# Substitutions in a nanobody against the J domain of C63.03

The target was the J domain of the uncharacterized J domain-containing protein C63.03 from Schizosaccharomyces pombe.

Target sequence: ELYLALGLPKDATSDQIKESYYRLSRLFHPDRHTADQKAAAEEKFQIIQHAYEVLSDPSKKEIYDNFG

Starting nanobody (VHH), numbered sequentially like the target: QVQLVESGGGSVQAGGSLRLSCAASGNISRIENMGWFRQAPGKEREGVAALITFVSFTYYADSVKGRFTVSLDNAKNTVYLQMNSLKPEDTALYYCAADESDDINEFFQGGTGSYWGQGTQVTVSA

The predicted pose of the binder on its target:
Amino acid sequence: ELYLALGLPKDATSDQIKESYYRLSRLFHPDRHTADQKAAAEEKFQIIQHAYEVLSDPSKKEIYDNFG
Amino acid sequence: QVQLVESGGGSVQAGGSLRLSCAASGNISRIENMGWFRQAPGKEREGVAALITFVSFTYYADSVKGRFTVSLDNAKNTVYLQMNSLKPEDTALYYCAADESDDINEFFQGGTGSYWGQGTQVTVSA
């Protein structure tokens, strides 16, 4: 669930989506993690980027909110 | 301020299980990391397991991976540590900790928690 990936409720505003994306992108950037957690951080980073790609685009967000 | 209250420690035979609880209260809205640390006699305190409170992501020490699980019940503001397949080497004083930082790696590896519980003893007999 994309809102859950960004730590947000389903009624999050576009400003909240943007703020969460930037915060989480810094948090999970691979350079901020040791080698034993770097792979897990990178995987999370990709999930967060995908969630933002969908939720930050009005057309994609509308499709997601209506159809999943 | 934030208060952390731990419970669930005790004595158990090797191979057994225990579940630790840490209830958080006070001004907890800014808490972003929570986790468990432990200190055995004569050793430095070490991170055991930690999580981010607002997104699904966890850290574990290599020595506990596959045996311990950290989880958060947001409704109760309580973090748990389920400890399975316990070994004598797990014997230690276990602390709950929390902070407001956006750096779980520093929290876990550096032990930089702003708030700490009193500790609960876990003793594992051979």

All structures were predicted, and every effect on binding was judged from the computed interfaces rather than measured.

## Step 1: D103N

The D103N substitution boosted predicted affinity for the target. In the binder's CDR3, Asp103 had formed a salt bridge with target Arg32, which Asn103 only grazed. Neighbouring Asp102 gained a salt bridge and a backbone hydrogen bond to Arg32, and binder Thr58 gained a backbone hydrogen bond to target Gln37. One acidic side chain may have been enough for this arginine. The variant became the parent.

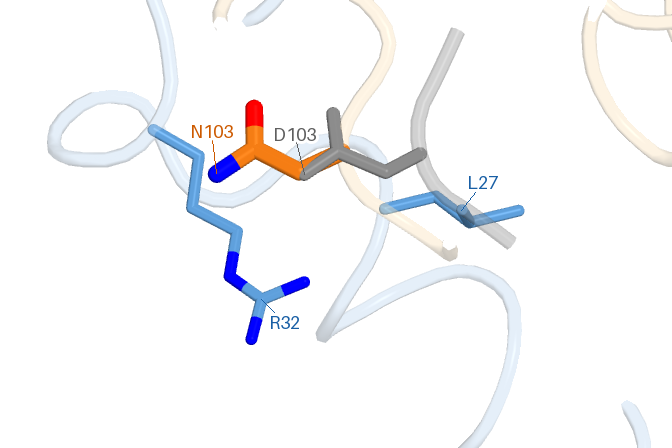
D103N beside target Leu27 and Arg32, with the old side chain gray, the new one orange and target residues blue. The close-ups each come from a single predicted structure, whose polar contacts are dashed; the text counts only contacts that most of the models share.

## Step 2: F54L

Once F54L was made, the modelled interaction was strengthened. In CDR2, Phe54 had rested against target Arg23 and Leu27, whereas Leu54 lay against Gly7, Arg23 and Leu24. Binder Val55 gained contact with target Leu24 and Lys44, and binder Glu32 with Leu27, although binder Asn105 lost its packing against target Arg32. The smaller hydrophobic side chain probably let the loop settle closer. F54L was carried forward.

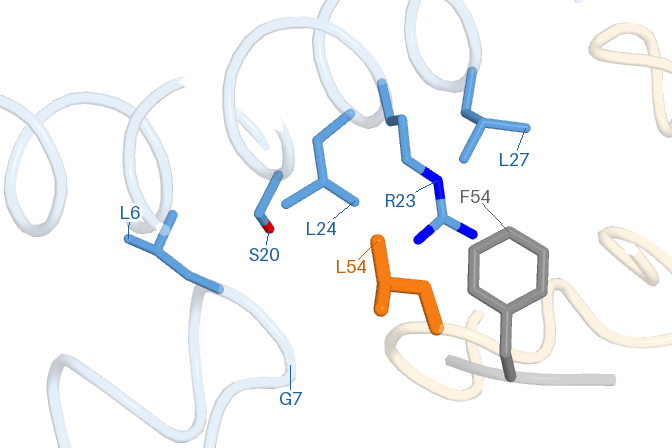
F54L with target Gly7, Arg23, Leu24 and Leu27.

## Step 3: Y59T/D102E/N103Q

The predicted binding verdict on Y59T/D102E/N103Q was a large deterioration. In the parent, CDR2 Tyr59 hydrogen-bonded to target His33, Asp102 formed salt bridges with target Arg26 and Arg32, and Asn103 leaned on Arg32. The variant could not be placed reliably, so its contacts were unknown and no single substitution could be blamed. The parent was retained.

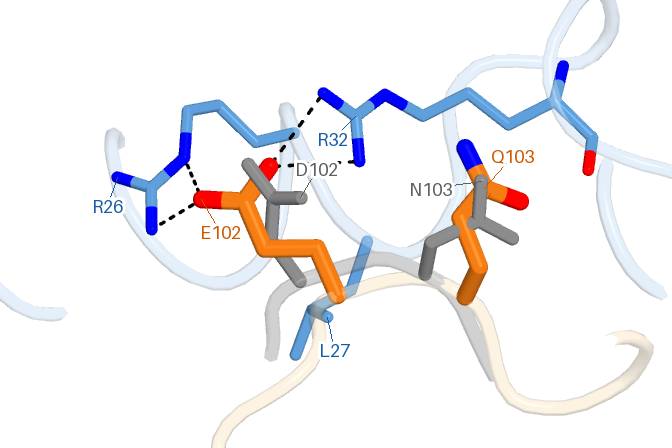
D102E and N103Q with target Arg26, Leu27 and Arg32.

## Step 4: Y59Q

According to the prediction, Y59Q made the binder worse at holding the target. Gln59 still met target Gln37 but lost both the hydrogen bond and the packing that Tyr59 had made with His33. A flexible amide apparently could not replace a hydroxyl held out on a rigid ring. Tyr59 stayed.

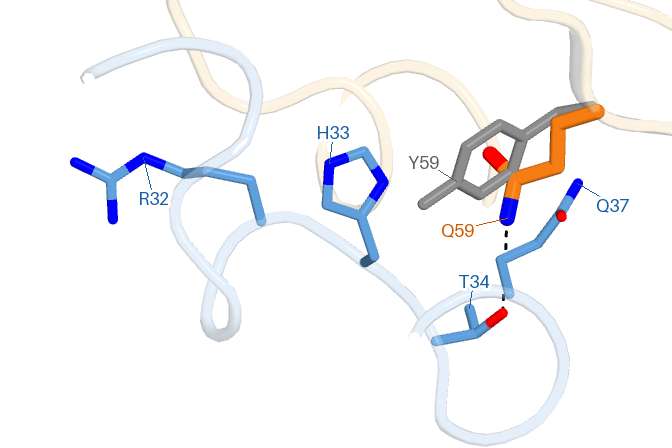
Y59Q with target Arg32, His33, Thr34 and Gln37.

## Step 5: L54I/T58K/N105D

Much weaker binding was computed for L54I/T58K/N105D, and no dependable complex emerged. The parent's Leu54 had nestled against target Gly7, Arg23 and Leu24, while its Thr58 and Asn105 made backbone hydrogen bonds to target Gln37 and Arg32, respectively. Altered branching and new charges arrived together, so their effects could not be separated. None was kept.

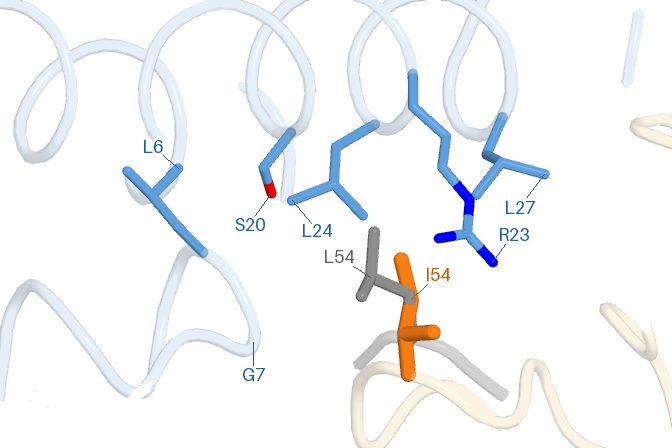
L54I with target Gly7, Arg23, Leu24 and Leu27.

## Step 6: Y59F

For the Y59F variant, binding was predicted to deteriorate sharply. Phenylalanine lacks only the hydroxyl of tyrosine, yet the binder's position on the target became uncertain. This suggested that the hydrogen bond from Tyr59 to target His33 mattered beyond the ring's contact with His33 and Gln37. The parent stood.

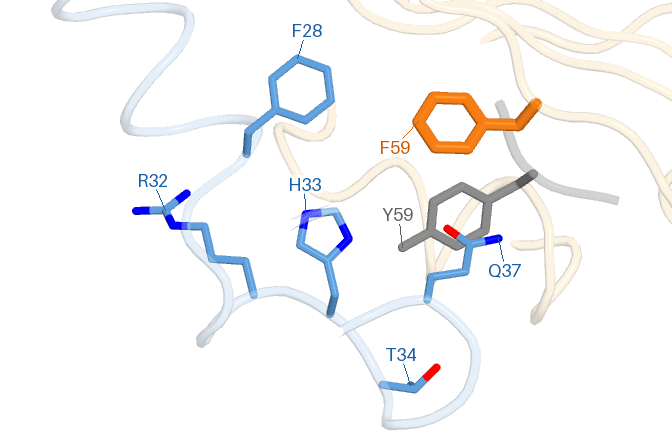
Y59F with target Phe28, His33, Thr34 and Gln37.

## Step 7: N103E

The N103E substitution severely compromised predicted affinity and was dropped. Asn103 had lain against target Arg32, but the model with Glu103 was too uncertain for contacts to be read. An acid beside an arginine looks attractive, yet both aspartate and glutamate fared worse than asparagine here, perhaps because binder Asp102 already supplied the negative charge.

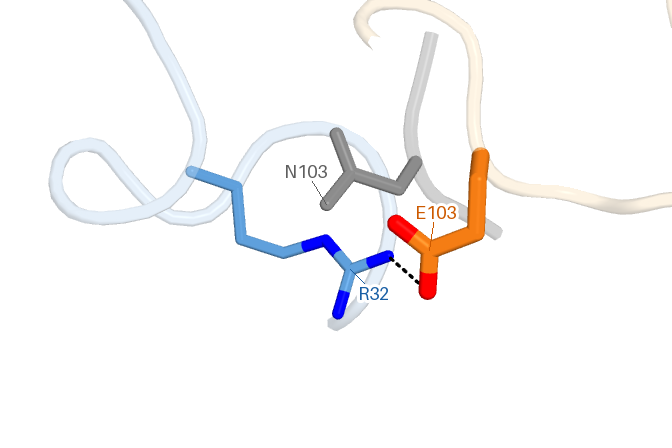
N103E with target Arg32.

## Step 8: F57L

Once F57L was made, the modelled interaction was badly undermined, leaving no trustworthy placement. In CDR2, Phe57 had sat among target Phe28, His33, Ala40, Ala41 and Lys44. Leucine is also hydrophobic, but it probably lacked the reach and flat face needed to fill this site. Phe57 was retained.

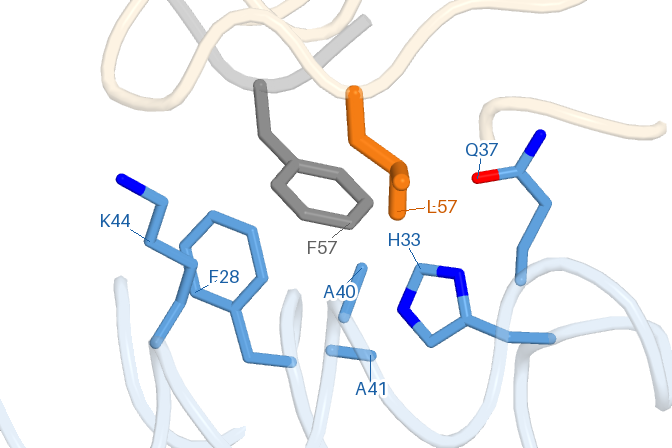
F57L with target Phe28, His33, Ala40, Ala41 and Lys44.

## Step 9: F57Y

The computed verdict on F57Y was greatly worsened binding. Tyr57 kept the contacts of Phe57 and added a hydrogen bond to the backbone of target Ala41, but binder Thr58 lost its backbone bond to target Gln37. The contacts did not fully explain so large a loss; burying the hydroxyl may have been costly or shifted the loop. The parent was unchanged.

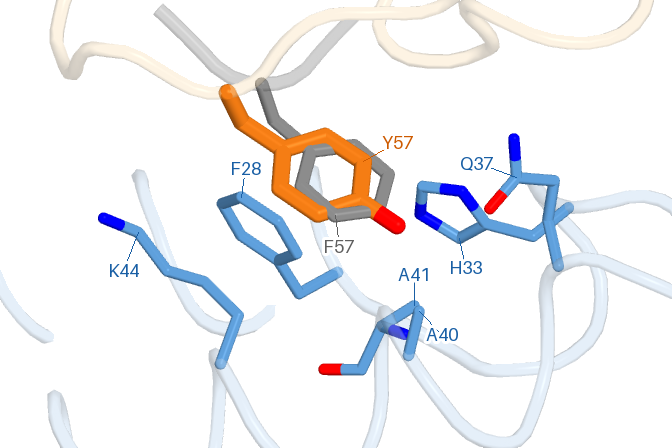
F57Y with target Phe28, Gln37, Ala41 and Lys44.

## Step 10: R30S/L54G/S101G

According to the prediction, R30S/L54G/S101G made the binder far worse at holding the target. CDR1 position 30 had no lasting contact in either form, and CDR3 position 101 only brushed target Leu27. Gly54 gave up the leucine's contacts with target Gly7, Arg23 and Leu24. Binder Val55 and Asp102 also lost packing against Lys44 and Arg26, respectively, and binder Asn105 lost its backbone bond to Arg32. Removing the leucine was a plausible cause, though not isolated. The set was discarded.

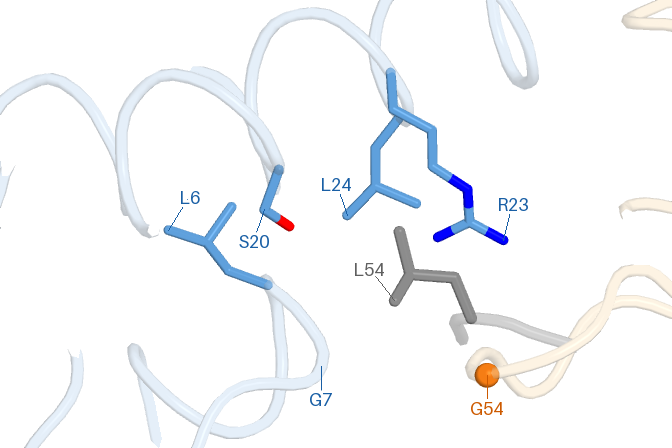
L54G with target Gly7, Arg23 and Leu24.

## Step 11: F57R

Far weaker binding was computed for F57R, with no reliable arrangement of the chains. Arginine brought a positive charge where the phenyl ring had met a largely nonpolar patch bordered by target Lys44. Charge burial or repulsion could have added to the loss of the ring. Phe57 stayed.

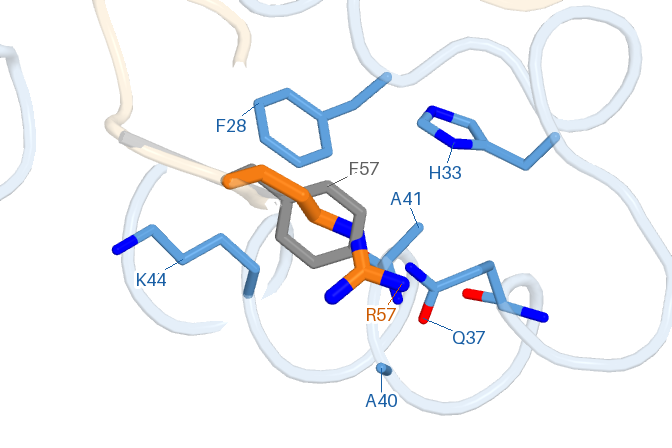
F57R laid onto the parent's pose, with target Phe28, Ala40, Ala41 and Lys44.

## Step 12: L54A

For the L54A variant, binding was expected to deteriorate. Ala54 scarcely reached target Gly7, Arg23 and Leu24, against which leucine had fitted. Together with step 2, this suggested a preferred size, with alanine too small and phenylalanine too bulky. Leu54 was kept.

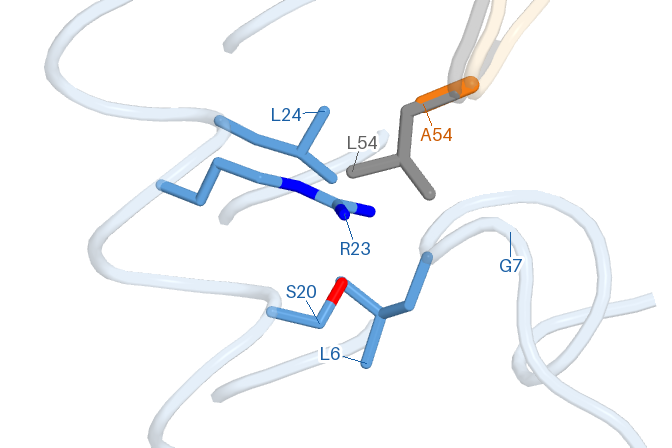
L54A with target Gly7, Arg23 and Leu24.

## Step 13: V55A/F57Q/D102F

The V55A/F57Q/D102F substitutions heavily compromised predicted affinity, and the variant could not be positioned with confidence. They shortened Val55, which had touched target Leu24, Phe28 and Lys44, removed the Phe57 ring, and took away the charge paired with target Arg26 and Arg32. Any of these could have contributed, and none was carried forward.

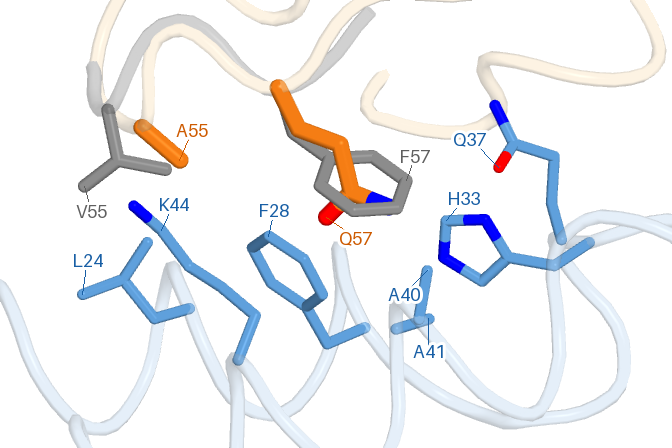
F57Q and V55A laid onto the parent's pose, with target Leu24, Phe28 and Lys44.

## Step 14: N105G

Once N105G was made, the modelled interaction was greatly strengthened. In CDR3, Gly105 preserved the main-chain hydrogen bond to the backbone of target Arg32. Binder Tyr59 traded its packing against target His33 for contact with Thr34 and a hydrogen bond to that residue's backbone. Binder Asp102 exchanged its backbone bond to Arg32 for packing there, and binder Ile52 lost contact with target Leu27. Glycine's small size and conformational freedom may have eased the fit against this target loop. The variant became the parent.

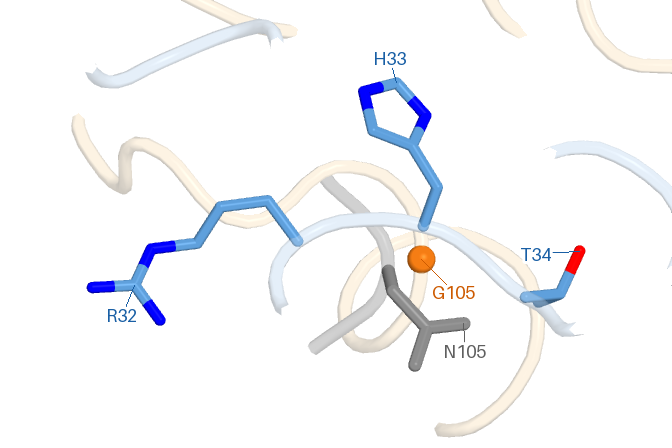
N105G with target Arg32, His33 and Thr34.

## Step 15: T53V/S56V/S101G

The predicted verdict on T53V/S56V/S101G was roughly steady binding. In CDR2, Val53 lost the threonine's faint contact with target Arg23, while Val56 kept the backbone hydrogen bond to target Lys44, which needs no particular side chain. Gly101, like serine, only skimmed target Leu27. These side chains seemed to contribute little, and the parent was retained.

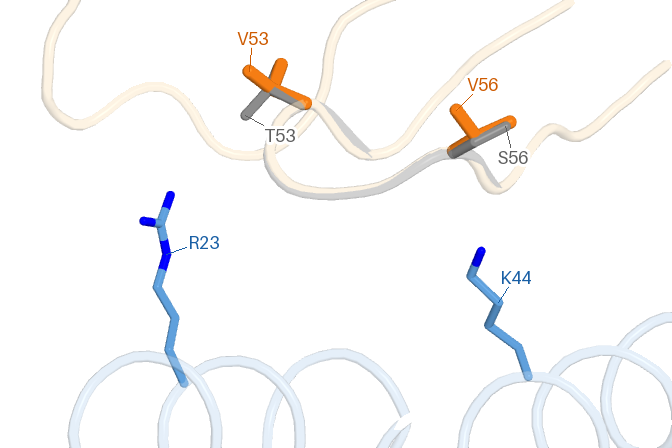
S56V and T53V with target Arg23 and Lys44.

## Step 16: N33S/T53V/G111L

According to the prediction, N33S/T53V/G111L made the binder better at holding the target. Neither CDR1 position 33 nor CDR3 position 111 touched the target consistently before or after, and Val53 again lost a marginal contact with target Arg23. The contacts did not explain the gain, and no one substitution could be credited. All three were carried forward.

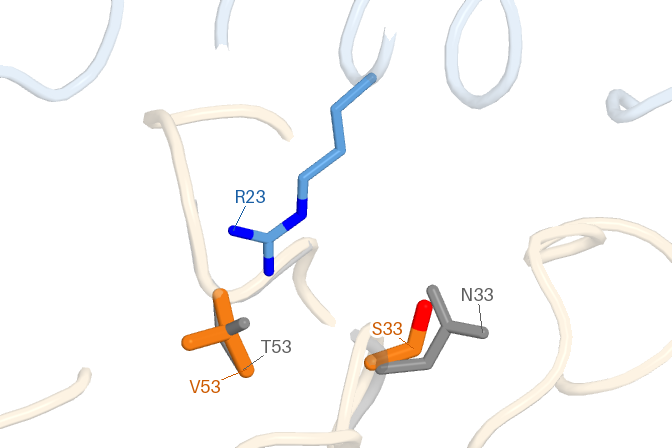
T53V and N33S with target Arg23.

## Step 17: Y59F

Much weaker binding was computed for Y59F in the new parent. Phe59 lay against target His33 and Gln37 but lacked the tyrosine's hydrogen bonds to His33 and the Thr34 backbone. Binder Ser56 and Thr58 also lost their backbone bonds to target Lys44 and Gln37, and binder Phe57 lost contact with His33. The hydroxyl therefore appeared to help align this whole stretch of CDR2. Tyr59 stayed.

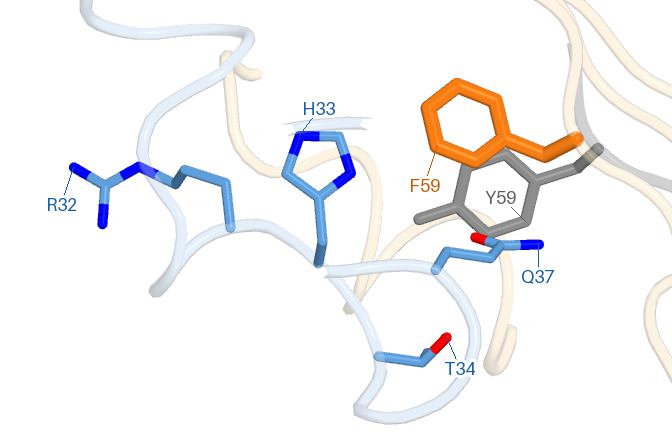
Y59F with target Arg32, His33, Thr34 and Gln37.

## Step 18: Y59M

For the Y59M variant, binding was predicted to deteriorate severely, and no credible complex was obtained. Methionine has neither the ring that had met target Thr34 and Gln37 nor the hydroxyl, so it probably could not reproduce the tyrosine's interactions. The parent was retained.

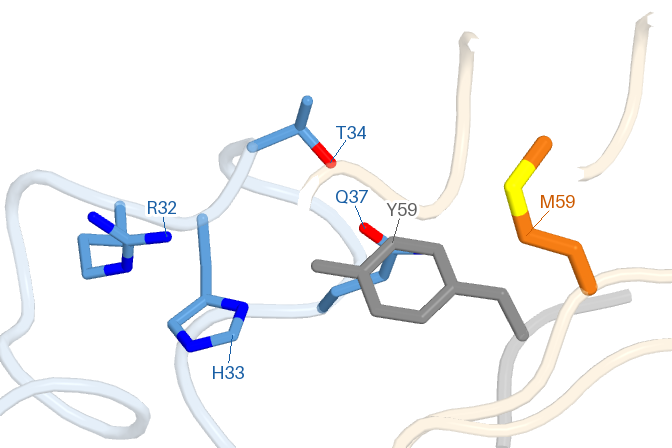
Y59M with target Arg32, His33, Thr34 and Gln37.

## The final design and what the target wants

The best design carried N33S/T53V/F54L/D103N/N105G/G111L. It was predicted to bind far better than the starting nanobody, with a confidently modelled interface.

Final sequence: QVQLVESGGGSVQAGGSLRLSCAASGNISRIESMGWFRQAPGKEREGVAALIVLVSFTYYADSVKGRFTVSLDNAKNTVYLQMNSLKPEDTALYYCAADESDNIGEFFQGLTGSYWGQGTQVTVSA

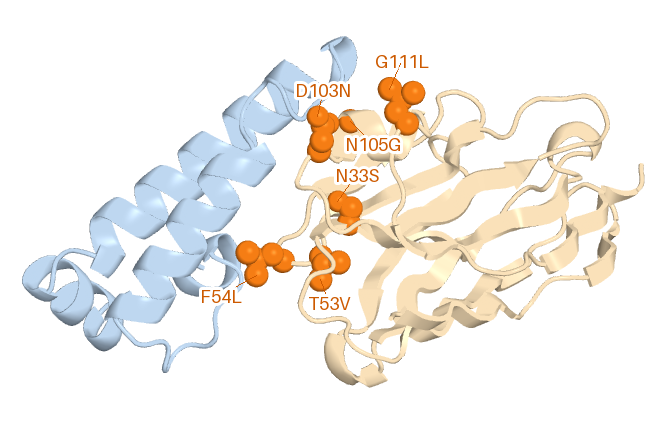
The final complex, with the target pale blue, the binder pale orange and side chains that differ from the start as orange spheres.

The predictions favored a hydrophobic CDR2 face, formed by Ile52, Leu54, Val55 and Phe57, against the helical target surface around Leu24, Leu27 and Phe28. Position 54 did best with leucine. Position 57 called for phenylalanine, and position 59 for tyrosine, hydrogen-bonded to target His33 and Thr34. Binder positions 56 and 58 contributed through backbone hydrogen bonds.

In CDR3, the predictions favored surrounding target Arg32 with an acidic Asp102, a neutral Asn103 and backbone hydrogen bonds from Ile104 and a small Gly105. Binder Glu32 supplied a further salt bridge to target Arg23. The roles of binder Glu32, Ile52, Val55, Asp102 and Ile104 rested mainly on modelled contacts, since none was changed alone.

The changes to avoid, by these predictions, were shrinking position 54, placing an acid at 103, and replacing either aromatic residue at 57 or 59. Even swaps between phenylalanine and tyrosine were costly: a hydroxyl was unwelcome at 57 and needed at 59.